# Side-chain replacements in a nanobody against a KilA-N domain

The target is the KilA-N DNA-binding domain-containing protein from Pseudomonadaceae.

Target sequence: MSTVDPITFAGTETLSLRQLDELNGLPKGTNFRWFKVCEADLVERVDYFLLPADEHQELIDRLKADGRIYPSTRHLLLLTRRGYQQLRQRSLS

Starting nanobody binder, numbered sequentially along the chain: QVQLVESGGGLVQVGGSLRLSCVVSGSVPSNYLIGWYRQAPGKRREMVADINSRGSTNYAGSVKGRFTISRDNAKKTSYLQMNNVKPEDTGVYYCRLYSLDDYWGQGTQVTVSS

Backbone model:
């Protein structure tokens, strides 16, 4: 079961950290830790979007209700396809 | 140990121009997204503009066409050029570094006088 429902943001299809963890059968927090390791090599708005809670609370609340992000999410991190490819490349090497 | 320091605020007449600067110090990756926010008395802080490491920009509708955000990555500095200022542009202007450890400057006052 690998079907996911992408999150559209700013005209771009993205996946949340939860969606990435679940898509790959990984424990909660795995893609967050990978993101932190390679954050310096990623470009905001190209590889990911960081959506602060103070500006995006309504979206964050809806995505929590839909189960597409973890209930513990404070600031929302969304990976583009390119960003996910970067995370996966570094996690395999 | 990341610090953001704004400068360039002050008094400016309606229709005038002012340039704000935000210097980022400390150990930050060059790929950071930096933004400018403002807060008028009695109002919530609102986004004004942001710019990513590749120069892609966003603007609030109220400032589009009048304000220009830019950055100099070598100097770790962001600039906000405010042209044709209006009374509603009065407020404290903050820069923000978008990261999981969310950093804000202390703010610089801009006052637009008629």
């Amino acid at each position: 079961m690998s079907t996911v429902d992408p999150i559209t943001f700013a005209g771009t299809e993205t996946l949340s950290l939860r969606q990435l963890d679940e898509l790959n059968g990984l424990p909660k927090g795995t893609n967050f830790r990978w993101f932190k390791v390679c954050e310096a090599d990623l470009v905001e708005r190209v590889d990911y979007f960081l959506l602060p809670a103070d500006e995006h609370q309504e979206l964050i609340d809806r995505l929590k209700a839909d189960g597409r992000i973890y209930p513990s999410t404070r600031h929302l991190l969304l990976l583009t396809r390119r960003g996910y490819q970067q995370l996966r490349q570094r996690s395999l090497s | 140990q990341v610090q953001l320091v704004e400068s360039g605020g002050g008094l400016v007449q309606v229709g005038g121009s002012l340039r704000l600067s935000c210097v980022v110090s400390g150990s930050v990756p060059s790929n950071y997204l930096i933004g400018w926010y403002r807060q008028a008395p009695g109002k919530r802080r609102e986004m004004v503009a942001d710019i990513n490491s590749r120069g892609s920009t966003n603007y609030a509708g109220s400032v589009k066409g009048r304000f220009t955000i830019s950055r100099d990555n070598a100097k770790k500095t962001s600039y906000l050029q405010m042209n044709n200022v209006k009374p509603e542009d009065t407020g404290v202007y903050y820069c923000r570094l978008y990261s999981l450890d969310d950093y804000w400057g202390q703010g610089t006052q801009v006052t637009v006088s008629s």

All structures are computed rather than measured, and each change in binding reflects how a predictive model judges the variant's interface.

1. R54G in CDR2 with R96T in CDR3 is predicted to disfavor binding relative to the starting design, our first template. Binder Arg54 rests on target Val43, while binder Arg96 lies against target Pro52 and forms salt bridges with Asp54 and Glu55. The variant has no reliable pose. Losing the positive charge beside those acids is a plausible cause, although the replacements cannot be judged separately.

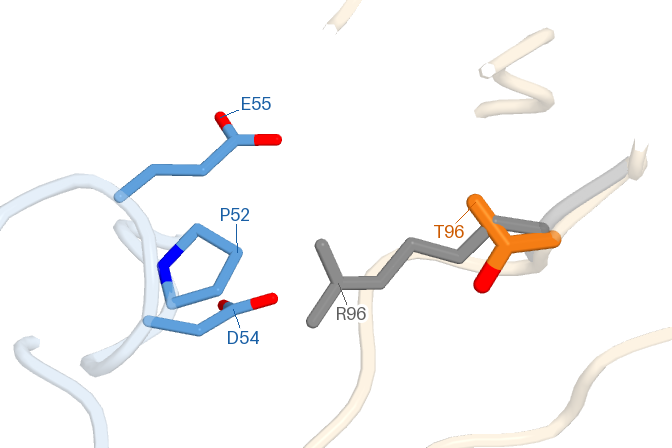
R96T, laid onto the template's pose near target Pro52, Asp54 and Glu55, with the old side chain gray, the new one orange and target residues blue. In every panel, a dashed line is a polar contact in that particular model; some don't hold up in repeat predictions, and the text doesn't count them.

2. In the model, I51E in CDR2 appears to compromise binding. Binder Ile51 only grazes target Arg45, and the variant cannot be placed with confidence, so the contacts explain little. This position usually faces a nanobody's core, where a charge could disturb the fold.

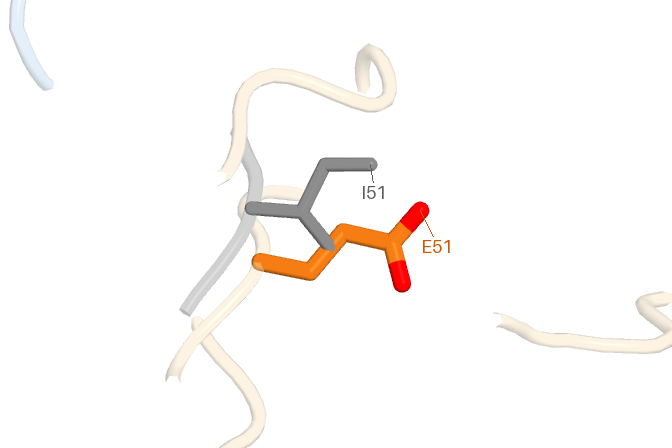
I51E, with no target residue close enough to be drawn.

3. With P29S in CDR1, predicted binding goes up. Binder Pro29 sits against target Ala40, which serine scarcely reaches. No new contact accounts for the gain, though removing the proline ring may let the loop settle more comfortably. This variant becomes the template.

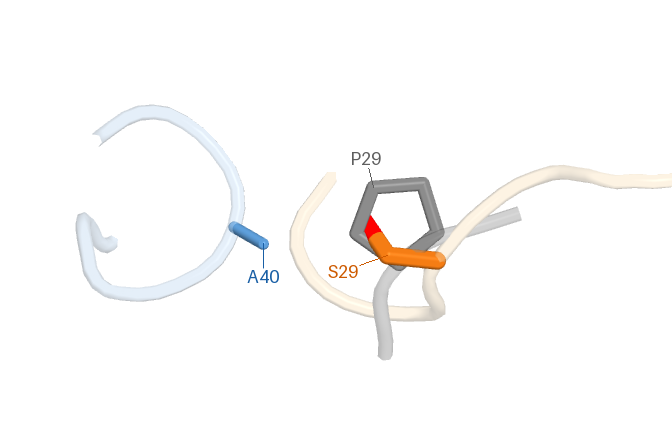
P29S beside target Ala40.

4. R96H in CDR3 is predicted to disfavor binding strongly. Histidine is shorter than arginine and mostly uncharged at neutral pH, making it a poor substitute in the salt bridges to target Asp54 and Glu55. No dependable pose emerges. Since this replacement stands alone, it suggests that the acidic patch needs a long, positive side chain.

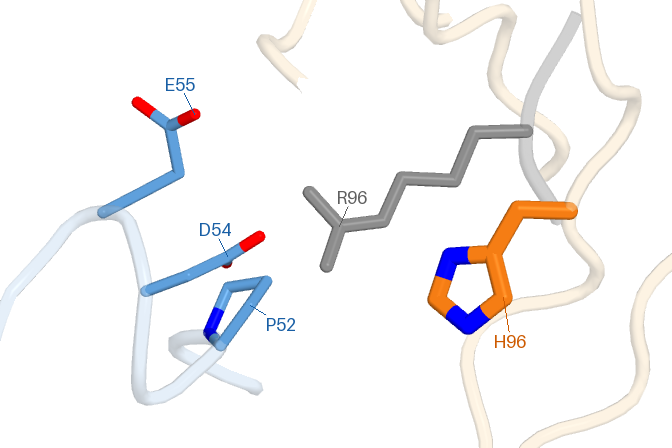
R96H with target Pro52, Asp54 and Glu55.

5. N52Y in CDR2 with S99M in CDR3 appears to compromise modelled binding severely. Binder Asn52 hydrogen-bonds to the backbone of target Glu44, and binder Ser99 just brushes target Leu50. Both new side chains are larger and could crowd the interface, but the variant's position is too uncertain to show whether either does.

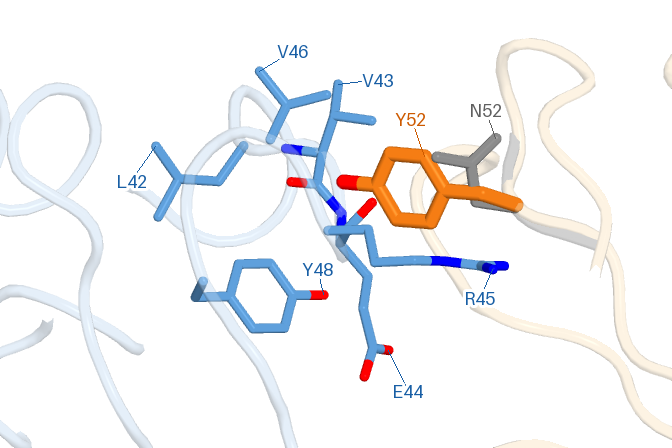
N52Y, laid onto the template's pose along target Leu42 to Val46 and Tyr48.

6. With L100R and D101S in CDR3, predicted binding drops sharply. Binder Leu100 lies against Phe32 and Phe35 in a target helix, while binder Asp101 has no consistent partner. The model finds no convincing pose. Putting a charge against this hydrophobic surface is the likelier fault, though the pairing leaves that unproven.

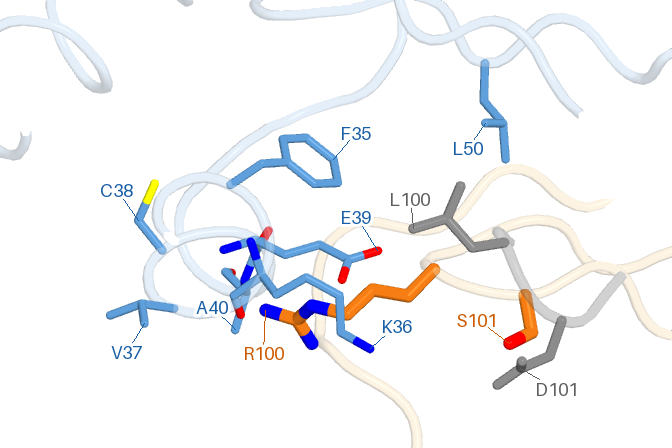
L100R and D101S, laid onto the template's pose near target Phe35 to Ala40 and Leu50.

7. Y32L in CDR1 with R54T in CDR2 is predicted to favor binding. Leucine keeps the packing of binder Tyr32 on target Glu39 but loses its hydrogen bond, and binder Asn31 loses its bond to the Glu39 backbone. Threonine makes less contact with target Val43 than arginine did. These losses do not explain the gain, and neither replacement can claim it alone. Both enter the template.

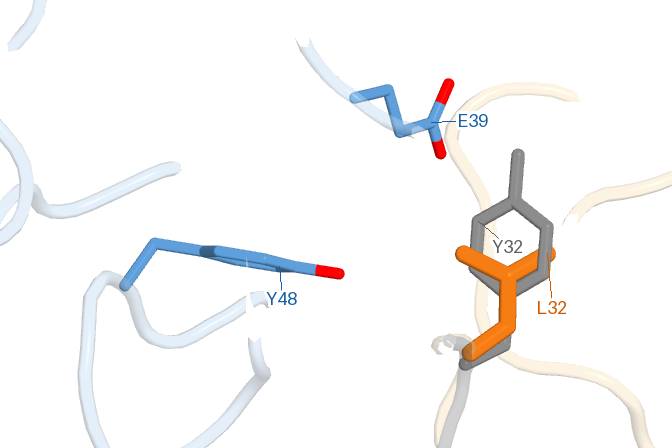
Y32L with target Glu39 and Tyr48.

8. In the model, L32F in CDR1 appears to boost binding. The ring extends the packing from target Glu39 to Ala40. Elsewhere, binder Leu100 gains packing and a backbone hydrogen bond with Glu39, and binder Asp102 is no longer close to the like charge of target Asp54. A broad, flat side chain seems to seat the binder better on this helix, and it is carried forward.

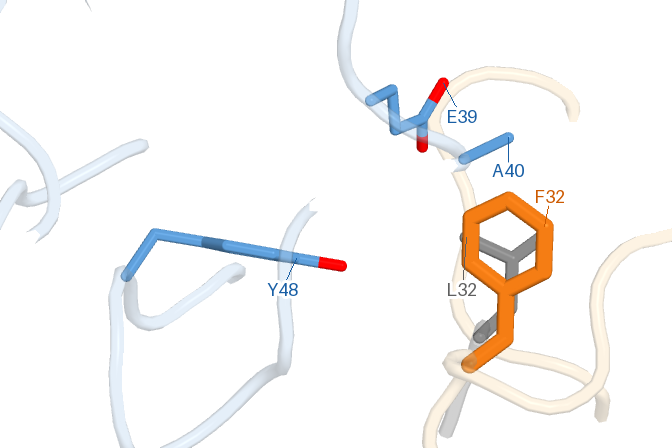
L32F with target Glu39, Ala40 and Tyr48.

9. With L33Y in CDR1 and N52Y in CDR2, predicted binding falls steeply. Both original residues meet target Glu44, Leu33 by packing and Asn52 by a hydrogen bond to its backbone. The variant has no trustworthy pose. The added rings may be too bulky for so close an approach to the target loop.

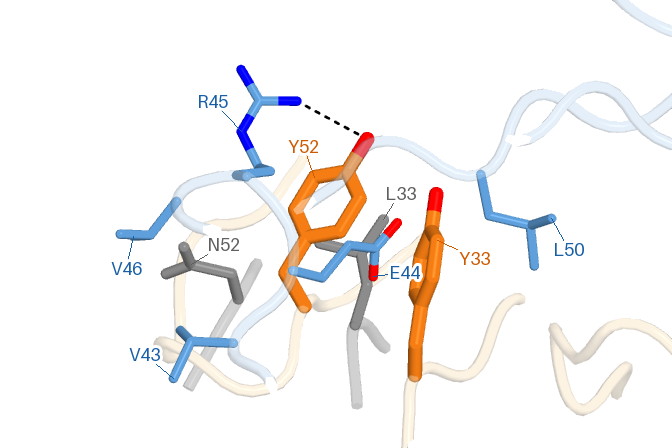
L33Y and N52Y near target Val43 to Val46 and Leu50.

10. L100Y with D102Q in CDR3 is predicted to favor binding. Like leucine, binder Tyr100 contacts target Phe32 and Lys36 and bonds through its backbone to Glu39. It gives up packing on Phe35 and Glu39 but reaches Leu50, His75 and Leu77, adding a hydrogen bond to the His75 backbone. Binder Asp102 only skimmed His75, whereas glutamine rests on it and on target Pro52. Binder Asp101 also gains a salt bridge with target Lys36. The wider contact plausibly explains the gain, and both replacements join the template.

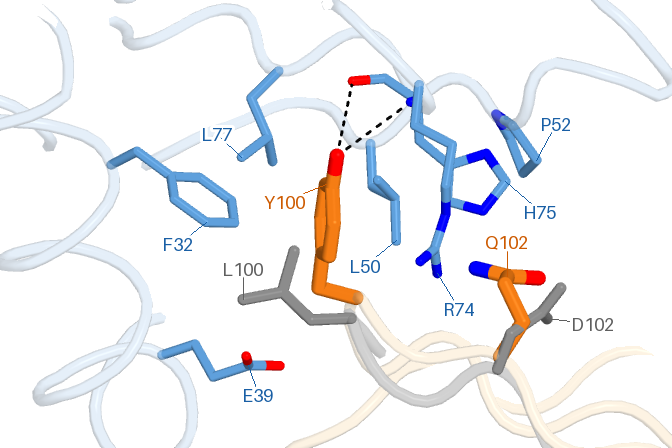
L100Y and D102Q with target Phe32, Glu39, Leu50, Pro52, Arg74, His75 and Leu77.

11. F32Q in CDR1 with D50R in CDR2 appears to compromise modelled binding greatly. Glutamine loses the ring's packing on target Ala40 and hardly reaches Glu39. The charge reversal at binder position 50 trades a salt bridge with target Arg45 for one with Glu55, and binder Asn58 picks up a hydrogen bond to Arg45. The new polar contacts apparently fail to repay the lost packing, the lost charge pairing, or both.

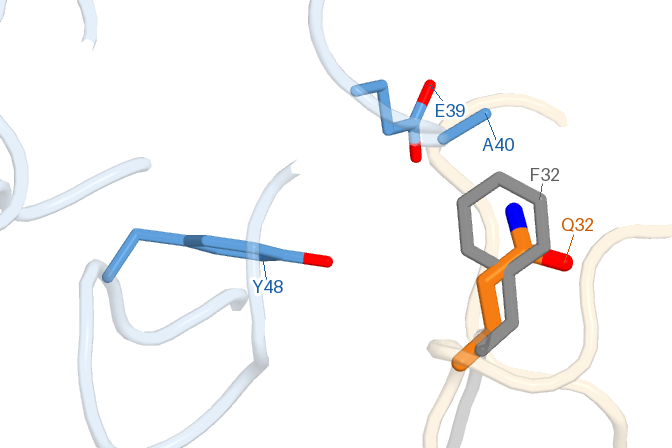
F32Q with target Glu39, Ala40 and Tyr48.

12. With T54D in CDR2 and Y100L in CDR3, predicted binding goes far down. Leucine regains packing on target Phe35 and Glu39 but surrenders Leu50, His75 and Leu77, including the hydrogen bond to His75. Aspartate loses threonine's light touch on target Val43. Binder Leu33 now meets target Arg45, but binder Ser56 loses its backbone bond to that residue. The result fits a preference for tyrosine at position 100, although T54D may share the cost.

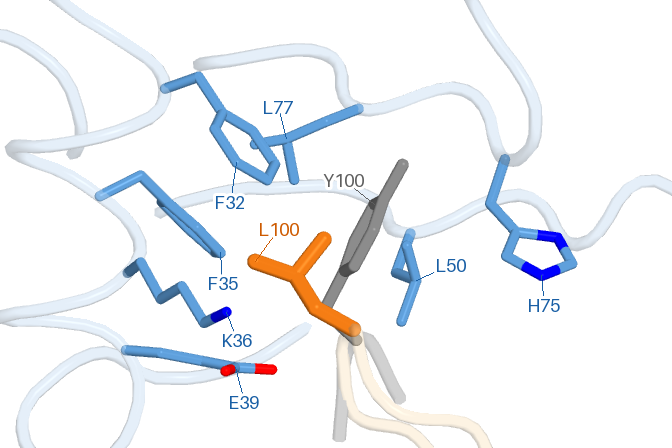
Y100L with target Phe32, Phe35, Lys36, Glu39, Leu50, His75 and Leu77.

13. F32H in CDR1 with S53Y in CDR2 is predicted to disfavor binding. Histidine stays against target Glu39 but leaves Ala40, and tyrosine finds no steady partner where serine grazed target Val43. Binder Asn31 gains packing on Ala40 and hydrogen bonds to the backbone of target Glu39 and Leu42, yet these do not rescue the variant. The smaller, more polar ring or the unpartnered tyrosine could be responsible.

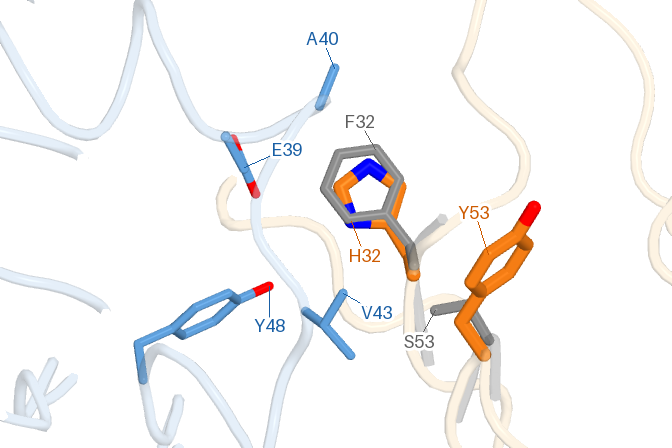
F32H and S53Y with target Glu39, Ala40, Val43 and Tyr48.

14. In the model, F32Y in CDR1 with Y98M in CDR3 appears to boost binding. The restored binder Tyr32 contacts target Glu39 but not Ala40, and methionine covers target Leu50 and Pro52 as Tyr98 did. Binder Tyr100 loses its packing on target Lys36. Meanwhile, binder Asn31 settles against target Leu42 and Val43 and forms a backbone-to-backbone hydrogen bond with Glu44. This closer fit of CDR1 may underlie the gain, whichever replacement produces it. Both pass into the template.

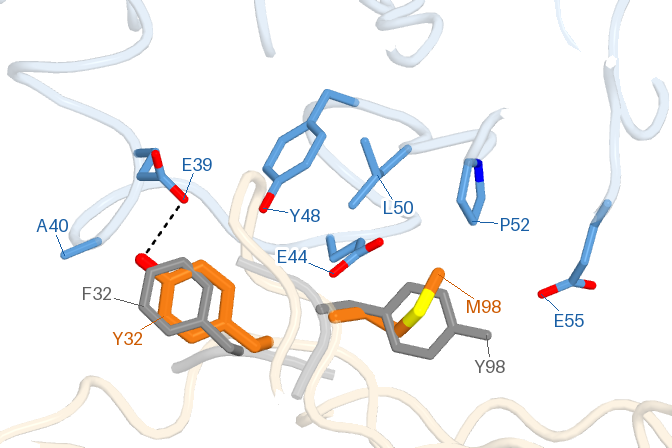
F32Y and Y98M with target Glu39, Ala40, Glu44, Tyr48, Leu50, Pro52 and Glu55.

15. With R96P and Y100R in CDR3, predicted binding declines sharply, and no credible pose remains. Proline cannot replace the salt bridges of binder Arg96 to target Asp54 and Glu55, and it restricts the backbone. Arginine puts a charge where binder Tyr100 lay among target Phe32, Leu50, His75 and Leu77. Either change could be enough.

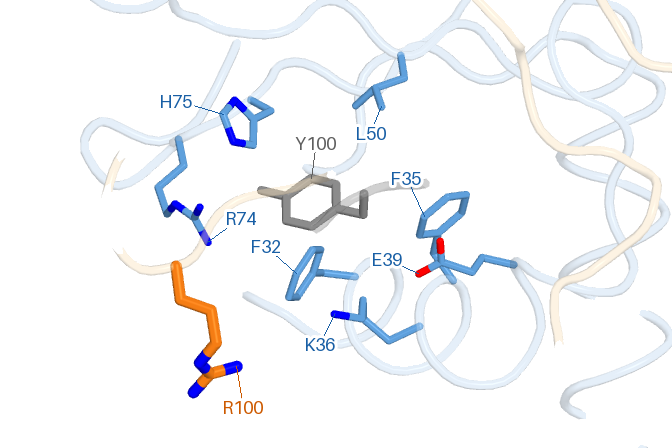
Y100R, laid onto the template's pose near target Phe32, Phe35, Lys36, Glu39, Leu50, Arg74 and His75.

16. L33Y alone in CDR1 is predicted to disfavor binding strongly. Binder Leu33 lies against target Glu44 and bonds to it through its backbone. With tyrosine, the nanobody adopts a different pose, and the ring meets target Val4 and Leu23 instead. The original site probably lacks room for it, which could also account for variant 9 without invoking N52Y.

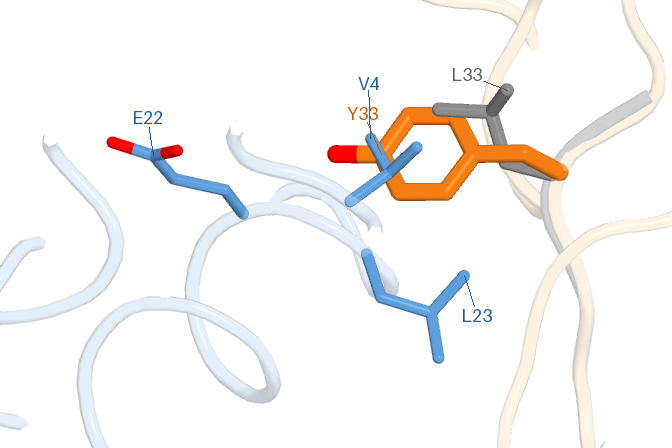
L33Y near target Val4, Glu22 and Leu23, with the template laid onto the variant's pose.

17. T54R in CDR2 with S99R in CDR3 appears to compromise modelled binding severely. Binder Arg54 packs more fully on target Val43 but approaches the like charge of target Arg82. Binder Arg99 forms a salt bridge with target Glu39, which serine only brushed. CDR1 also rearranges: Ser29 loses its packing on target Ala40, and Asn31 trades packing on target Leu42 and Val43 for contact with Ala40 and backbone bonds to Glu39 and Leu42. Repulsion, the loop shift or both may outweigh the new salt bridge.

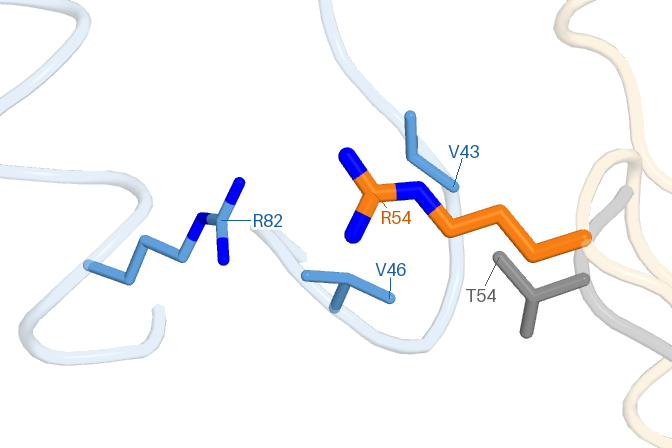
T54R with target Val43, Val46 and Arg82.

The best design is variant 14, which carries P29S, R54T, Y98M, L100Y and D102Q, with position 32 back at tyrosine. Its interface is modelled with confidence, and its predicted binding is far better than that of the starting design.

Final sequence: QVQLVESGGGLVQVGGSLRLSCVVSGSVSSNYLIGWYRQAPGKRREMVADINSTGSTNYAGSVKGRFTISRDNAKKTSYLQMNNVKPEDTGVYYCRLMSYDQYWGQGTQVTVSS

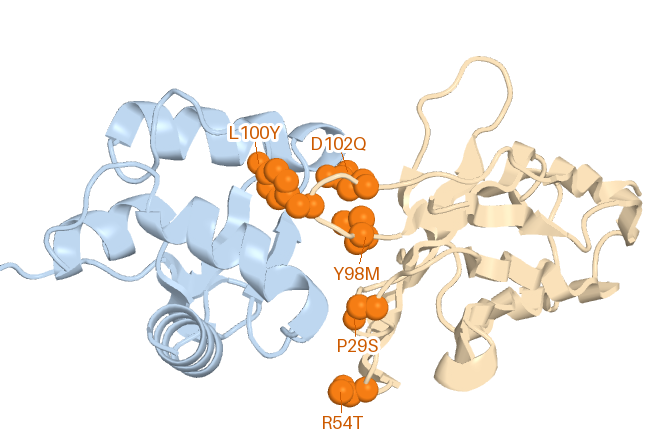
The final complex, with the target pale blue, the binder pale orange and side chains that differ from the start as orange spheres.

For this target, the predictions favor a CDR3 that combines charge pairing with hydrophobic cover. Binder position 96 calls for arginine opposite target Asp54 and Glu55, with framework Tyr37 also bonding to Glu55. Tyrosine at position 100 spans target Phe32, Leu50, His75 and Leu77. Beside it, binder Met98 and Gln102 cover target Leu50 and Pro52, and binder Asp101 pairs with target Lys36.

In CDR1, the predictions favor serine over proline at position 29, an aromatic ring at 32 against target Glu39, and leucine at 33. The target loop from Leu42 to Arg45 is held by hydrogen bonds from binder Asn31, Leu33, Asn52 and Ser56, and by the salt bridge from binder Asp50 to target Arg45.

The clearest changes to avoid, each predicted to weaken binding on its own, are histidine at binder position 96, tyrosine at 33 and glutamate at 51. Arginine at 50, 54, 99 or 100, glutamine or histidine at 32, and tyrosine at 52 are also suspect, though these replacements were tried only in combination.